Researcher: The target is a MarR family winged helix-turn-helix transcriptional regulator from Merdimonas faecis, possibly just one domain of it, and the binder is a 64-residue minibinder.

Target sequence: MILVKWLSIAERYSKIYLDRLLAPLGLNSSQHMYITVICQNPGITQEEFTELTYLNPSNITRALNSLIRSGFISKETDPKDRRKNCLYPTARAYEANRQILDALDYIKDTLLDGYSPSEKELFLKILKETALRAVALTSQKGDPHHETDTDISKSIGT

Starting binder: SFRRAMGRYPISPEADEILRRFLRARRRGDRAEMKRLIEEFKEAAKGKYPFAVEYMEEQYRRAQ

Modelled complex:
Amino acid sequence: MILVKWLSIAERYSKIYLDRLLAPLGLNSSQHMYITVICQNPGITQEEFTELTYLNPSNITRALNSLIRSGFISKETDPKDRRKNCLYPTARAYEANRQILDALDYIKDTLLDGYSPSEKELFLKILKETALRAVALTSQKGDPHHETDTDISKSIGT
Amino acid sequence: SFRRAMGRYPISPEADEILRRFLRARRRGDRAEMKRLIEEFKEAAKGKYPFAVEYMEEQYRRAQ
């Protein structure tokens, strides 16, 4: 009970705050990971993006189409393999990416203020491991992208 | 609604095409083409995309 409660509160209010910071860019909090991941991995296929982000594939298609219409992402069929759709950032996406990363750093620094560097590092490590275990609970032995009604907005994390 | 569409960064199809060619050259490891395309991008972008330029220059340095 305590774990799930605090995860839900932290996620909900982090999203509300991130929506506020990203609104001037024409983006909402659900779109930030698409921009950051594709800018970090230009040419990533939609299949690779789905595997990396643990998102529902139908949600990914819808969000990418919106970002393409808004001029942040382009999708190209690989001339060597027409089943591959490669995702590229536009110049607009790289400009937005800088501000997104700054906003994410600000949230991290604000939410973790007052802890030592080692405490912050341990917390982030445990949080990432917790998220991956939760993914595994819902996707065990099956397709790693098994869709349910999930509202998981997760950092890819490095 | 219509206010939401704008973001602060303009769309530039010419600069985006040059960026795309740069990303393809990067994938091929063609450093000479990457260098030429950075200069073409700067000229087409006219100062509008400093962070895209920063990314391209970093990728060129890493391609050694």

Where is the site?

Modeller: It centres on the target's helix around A91, R92, Y94, E95 and R98, with T90 just before it, the strand residues S74, E76 and Y88, and nearby L25 and P42. All structures and binding outcomes here are computed by a model, and none is measured.

Researcher: Would ordering R24→Y give me a better binder than the starting design?

Modeller: No, a far worse one is predicted. R24, in the binder's first helix, forms a salt bridge with target E76, and the variant has no reliable docked position. Tyrosine lacks the positive charge, which probably accounts for the loss.

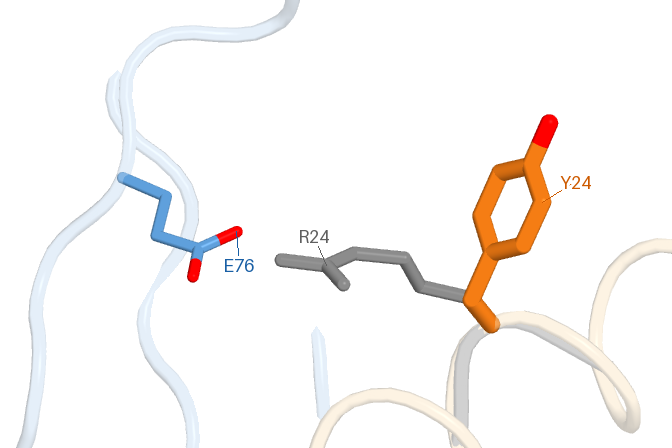
R24→Y laid onto the earlier pose near target E76, with the old side chain gray, the new one orange and target residues blue. Throughout, dashed lines are the polar contacts of just the one model drawn; the description keeps to bonds found in a majority of the models.

Researcher: Judge the variant with R4→W, M6→Q and F51→L: does binding drop?

Modeller: Yes, predicted binding drops sharply. In the binder's opening loop, R4 has no lasting contact and M6 makes a backbone hydrogen bond to target R92. F51, in the third helix, rests against target E95 and R98 and bonds to E95 through the backbone. The variant finds no convincing fit, and no single change can be blamed.

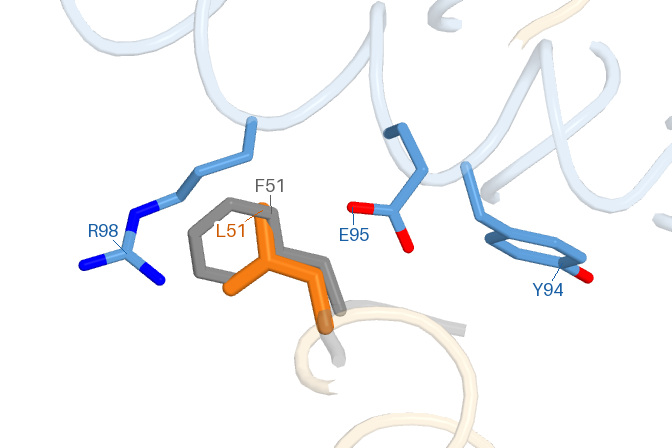
F51→L on the earlier pose, with target Y94, E95 and R98.

Researcher: How's binding affected by M6→F, D16→S and Y55→K?

Modeller: Very negatively, the model says. Besides M6, this alters first-helix D16, which lies against target T90 and hydrogen-bonds to the backbone of A91, and third-helix Y55, which leans on target Y94. No dependable complex emerges. Serine may be too short for aspartate's bond, but the changes aren't separated.

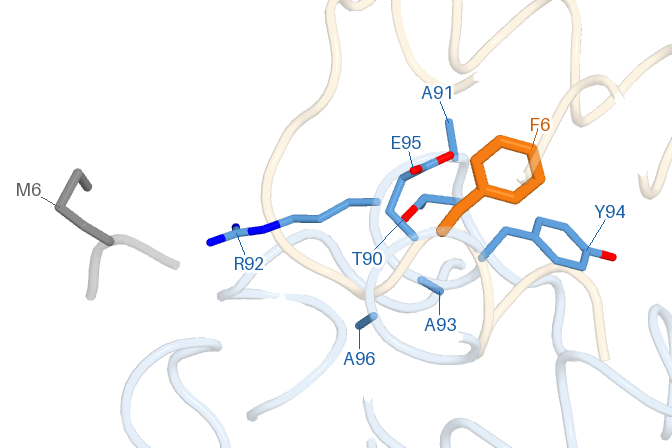
M6→F on the earlier pose, with target T90 through A96.

Researcher: Would Y49→D tighten or loosen the grip on the target?

Modeller: Loosen it greatly, by prediction. Y49, in the loop before the binder's third helix, covers target A91 and E95, and the variant cannot be placed with confidence. Aspartate removes the ring and would bring a negative charge near E95, either of which could hurt.

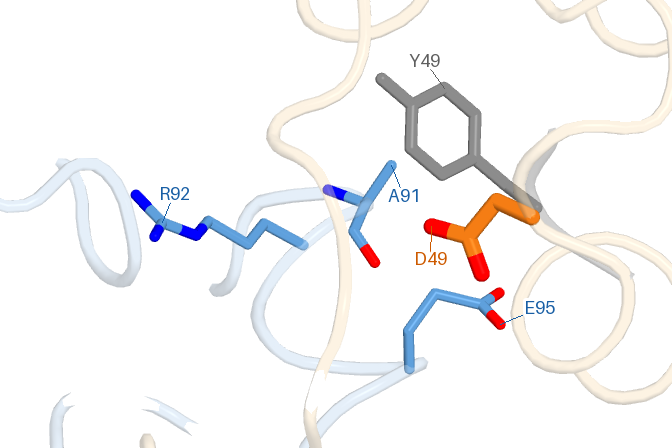
Y49→D on the earlier pose, with target A91, R92 and E95.

Researcher: Would ordering R20→N give me a better binder?

Modeller: No, it is expected to be much worse. From the first helix, R20 hydrogen-bonds to target S74, forms a salt bridge with E76 and lies along E76 and Y88. The variant has no trustworthy pose. Short, polar asparagine probably supplies neither the charge pairing nor the nonpolar contact.

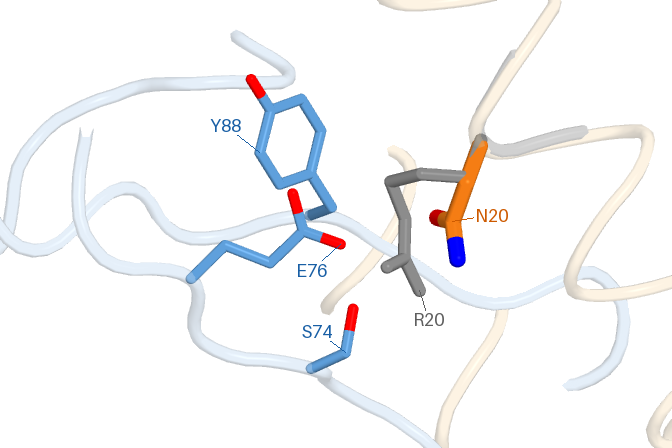
R20→N on the earlier pose, with target S74, E76 and Y88.

Researcher: Judge the G7→E variant: does binding drop?

Modeller: No, predicted binding climbs, and this becomes the running best. Neither residue at this opening-loop position keeps a contact with the target, though binder A5 now meets target L25. Replacing flexible glycine may steady the loop, but the contacts offer no direct explanation.

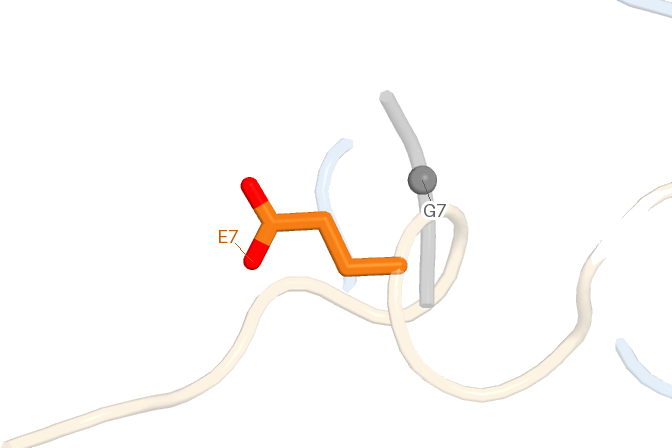
G7→E with the old binder laid onto the new pose, and no target residue near enough to draw.

Researcher: How's binding affected by adding Y9→K, D16→G and Y55→F?

Modeller: Very negatively in the prediction. Y9, in the opening loop, makes a backbone hydrogen bond to target R92 and rests on E95. The variant removes that ring, the D16 side chain that bonds to target A91, and the hydroxyl of Y55 by target Y94. Its docking is unresolved, and the changes share the suspicion.

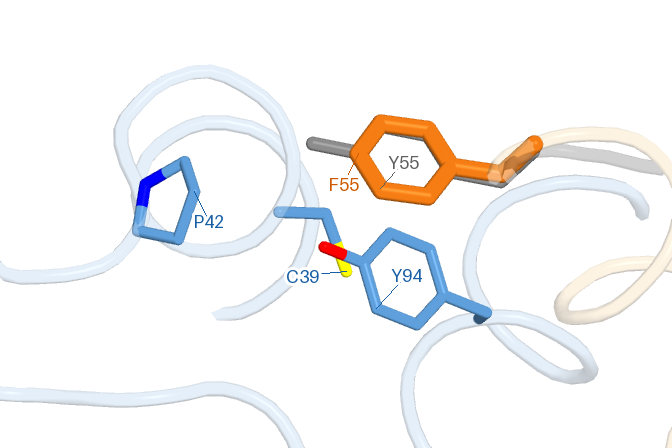
Y55→F on the earlier pose, with target C39, P42 and Y94.

Researcher: Would A5→W, R20→K and F51→I tighten or loosen the grip?

Modeller: Loosen it badly, as modelled. Tryptophan adds bulk where A5 meets target L25, lysine keeps the charge facing target E76 with less reach, and isoleucine puts a branched side chain by target E95 and R98. With no reliable arrangement, the culprit is unclear.

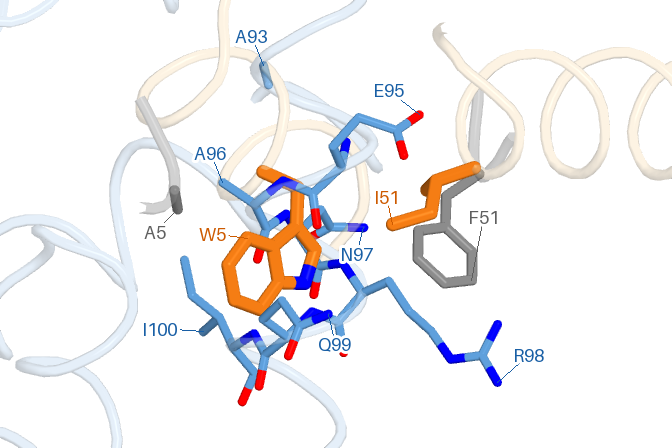
F51→I and A5→W on the earlier pose, with target residues including E95, R98 and Q99.

Researcher: Would ordering A5→K, D16→L and Y55→M improve on what I have now?

Modeller: No, the prediction is a far worse binder. Lysine brings charge toward nonpolar target L25, leucine cannot make D16's bond to target A91, and methionine replaces the ring against target Y94. Any of these could explain why the variant doesn't settle on the target.

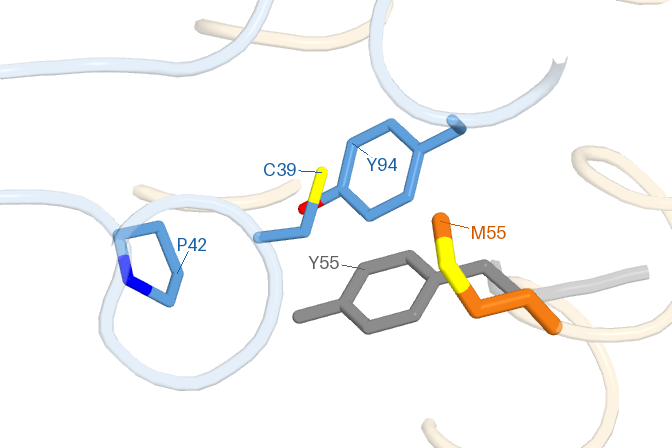
Y55→M on the earlier pose, with target C39, P42 and Y94.

Researcher: Judge the F51→A variant: does binding drop?

Modeller: No, it climbs a long way in the model, and A51 joins E7 in the running best. Alanine keeps the backbone hydrogen bond to target E95 and still touches E95 and R98, so the ring is dispensable. A small, helix-friendly residue may seat more easily against those long charged side chains.

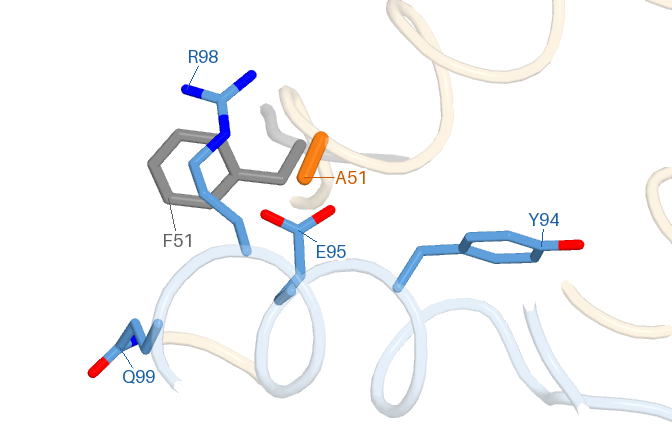
F51→A with target Y94, E95, R98 and Q99.

Researcher: How's binding affected by L23→H?

Modeller: It isn't, really, by prediction, so the running best stays. First-helix L23 touches target P42. Histidine keeps that contact, reaches target Y88 and Y94, and hydrogen-bonds to Y94. However, binder E17 now sits near the like charge of target E76, which may offset the gain.

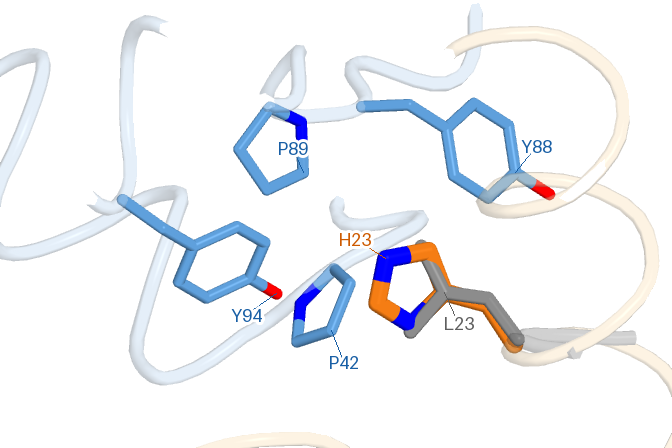
L23→H with target P42, Y88, P89 and Y94.

Researcher: Would F2→W, Y9→W and A51→Q tighten or loosen the grip?

Modeller: The model expects a much looser grip. All three enlarge a contacting residue: opening-loop F2 at target G26, Y9 at target R92 and E95, and A51 at target E95 and R98. Crowding is plausible, but there is no credible pose to locate it in.

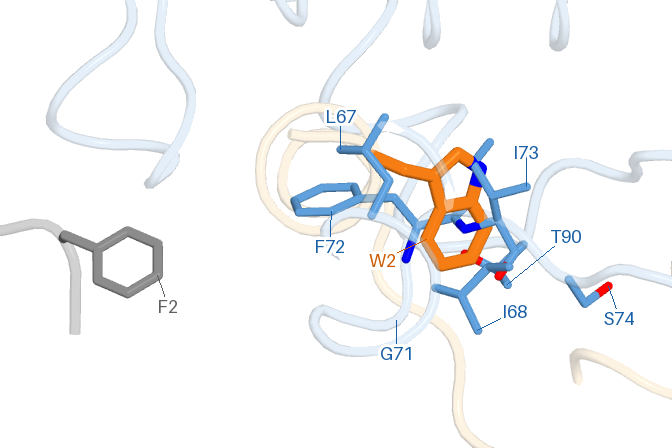
F2→W on the earlier pose, with target residues including G71, F72 and T90.

Researcher: Would ordering D16→L alone give me a better binder?

Modeller: No, a far worse one is computed, with no secure docking. Leucine could in principle lie against target T90, but it cannot accept a hydrogen bond from the backbone of A91. That bond looks important, which also fits the poor showing of the variants containing serine or glycine here.

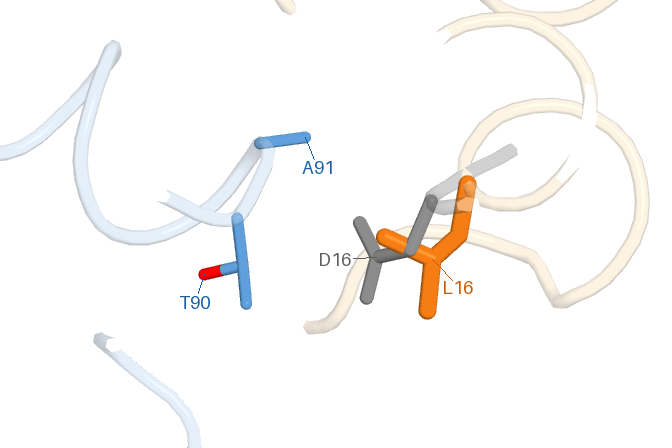
D16→L with target T90 and A91.

Researcher: Judge the F2→I variant: does binding drop?

Modeller: No, predicted binding holds steady, and the running best keeps F2. The contact moves from target G26 to A23 and P24. Binder M6 picks up target F72, while binder I11 loses target R92. The loop seems to trade one set of contacts for a comparable one.

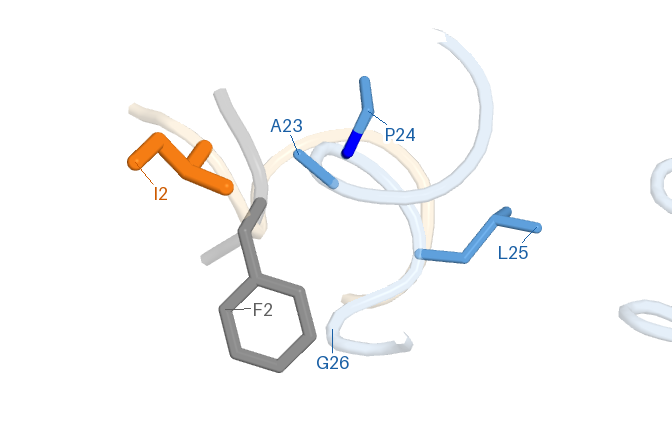
F2→I with target A23, P24, L25 and G26.

Researcher: How's binding affected by R26→F?

Modeller: Negatively, according to the model. First-helix R26 only grazes target P42, and phenylalanine holds no contact, although binder L23 gains target Y88. The contacts don't explain the decline. An exposed position may simply suit a charged residue better than a greasy ring.

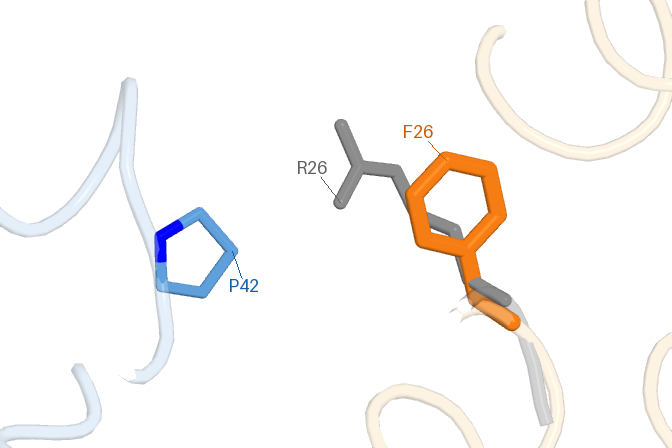
R26→F with target P42.

Researcher: Would P50→I tighten or loosen the grip?

Modeller: Loosen it substantially, by prediction. P50, at the start of the third helix, just brushes target E95 and R98. Isoleucine adds a backbone hydrogen bond to E95, and binder L23 gains target Y88, so the contacts don't account for the result. Proline's rigidity may help shape the start of this helix.

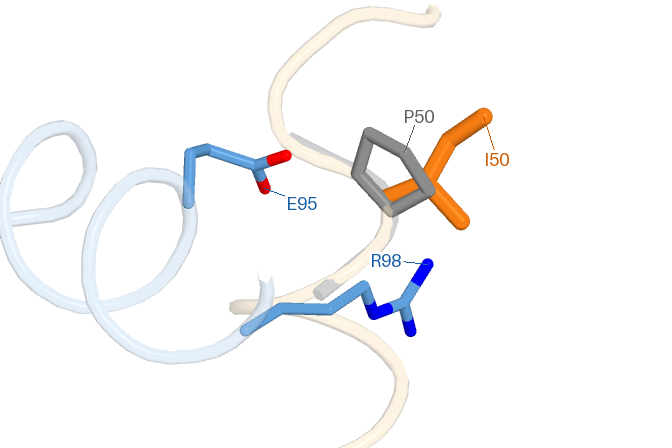
P50→I with target E95 and R98.

Researcher: Would ordering R20→I, L23→H and Y55→E give me a better binder?

Modeller: Yes, a better one is predicted, and all three enter the running best. I20 gives up the hydrogen bond to target S74 and the salt bridge with E76, yet still lies against E76 and Y88. H23 keeps target P42, adds Y88 and hydrogen-bonds to Y94, while E55 touches Y94 as tyrosine does. Binder F2 also gains target A23, and binder M6 gains target F72.

Histidine alone makes no predicted difference, so the credit stays with the combination. Set beside asparagine, isoleucine suggests that nonpolar contact at position 20 can stand in for charge.

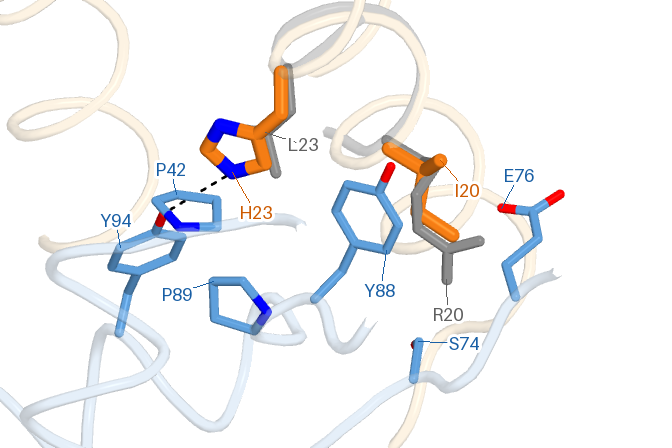
L23→H and R20→I with target P42, S74, E76, Y88 and Y94.

Researcher: Judge the Y9→N variant: does binding drop?

Modeller: Yes, it drops in the model. Asparagine keeps neither the backbone bond to target R92 nor the contact with E95. Binder F2 also leaves target A23, and binder M6 leaves target L25 and F72. The tyrosine probably helps hold the whole opening loop in place.

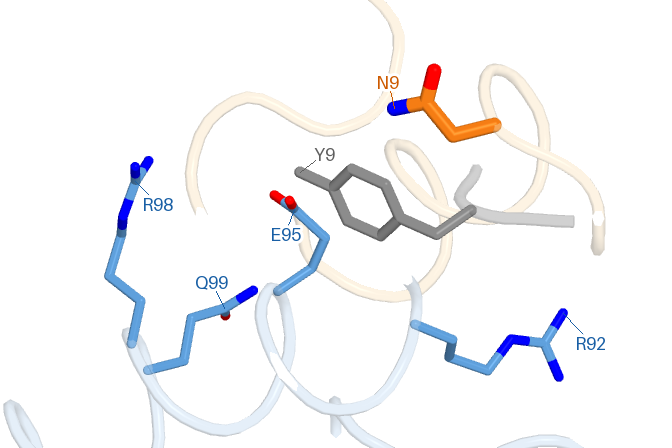
Y9→N with target R92, E95, R98 and Q99.

Researcher: How's binding affected by I11→Y, I20→R and R27→K?

Modeller: Very negatively, as computed. Loop residue I11 nestles against target G71 and R92, whereas tyrosine only skims R92. R20 regains the salt bridge with target E76 but lacks isoleucine's contact with Y88. First-helix position 27 stays marginal, shifting from target P42 and G43 toward D78, C86 and Y88.

Binder Y9 and R26 gain hydrogen bonds to target Q99 and the P42 backbone, respectively, but binder F2, M6 and P50 lose target A23, L25 and E95. Lost packing may outweigh the polar gains, though no change is isolated.

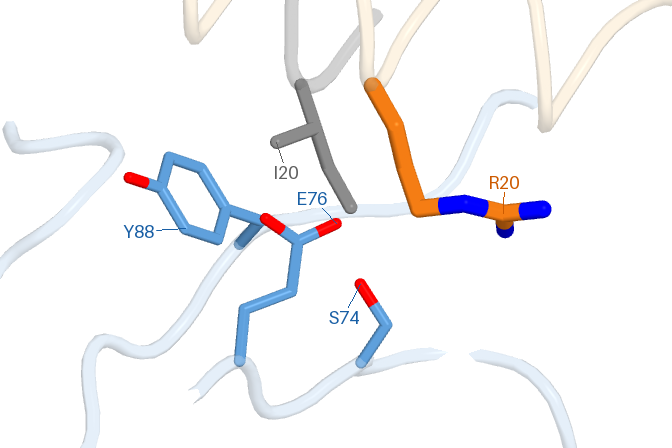
I20→R with target S74, E76 and Y88.

Researcher: Which design is best overall?

Modeller: The one carrying G7→E, R20→I, L23→H, F51→A and Y55→E. It is predicted to bind far better than the start, with a confidently modelled interface.

Its sequence: SFRRAMERYPISPEADEILIRFHRARRRGDRAEMKRLIEEFKEAAKGKYPAAVEEMEEQYRRAQ

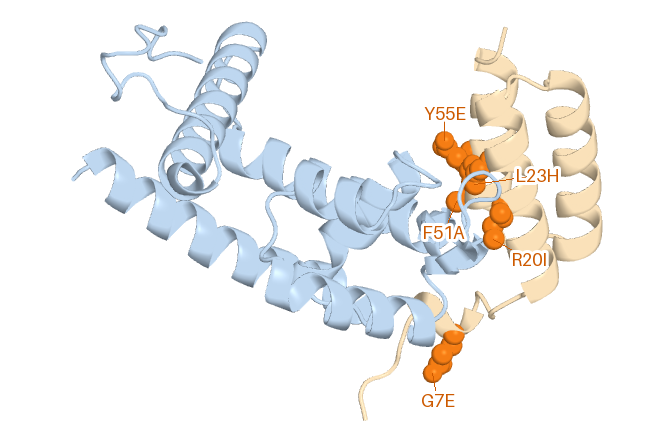
The whole final complex, with the target pale blue, the binder pale orange and side chains that differ from the start as orange spheres.

Researcher: So what does this target want from a binder?

Modeller: The predictions favor close cover of the target's T90 to R98 stretch. Binder D16 supplies a hydrogen-bond acceptor for the A91 backbone, and binder L19, F41, Y49 and A52 surround A91 with nonpolar surface. At the start of the third helix, they favor rigid P50 and small A51, with binder A51 and A52 making backbone bonds to target E95.

Toward the target's strands, they favor a positive binder R24 for E76. Nonpolar I20 against target E76 and Y88, and hydrogen-bonding H23 and polar E55 at target Y94, are supported only as a set. In the binder's opening loop, they favor tyrosine at 9, glutamate over glycine at 7, and nonpolar residues at 2, 6 and 11, with phenylalanine or isoleucine serving equally at 2.

They argue against removing the acceptor at binder position 16, the charge at 24 or the proline at 50, and against asparagine at 9 or 20, aspartate at 49, and phenylalanine at 26 or 51.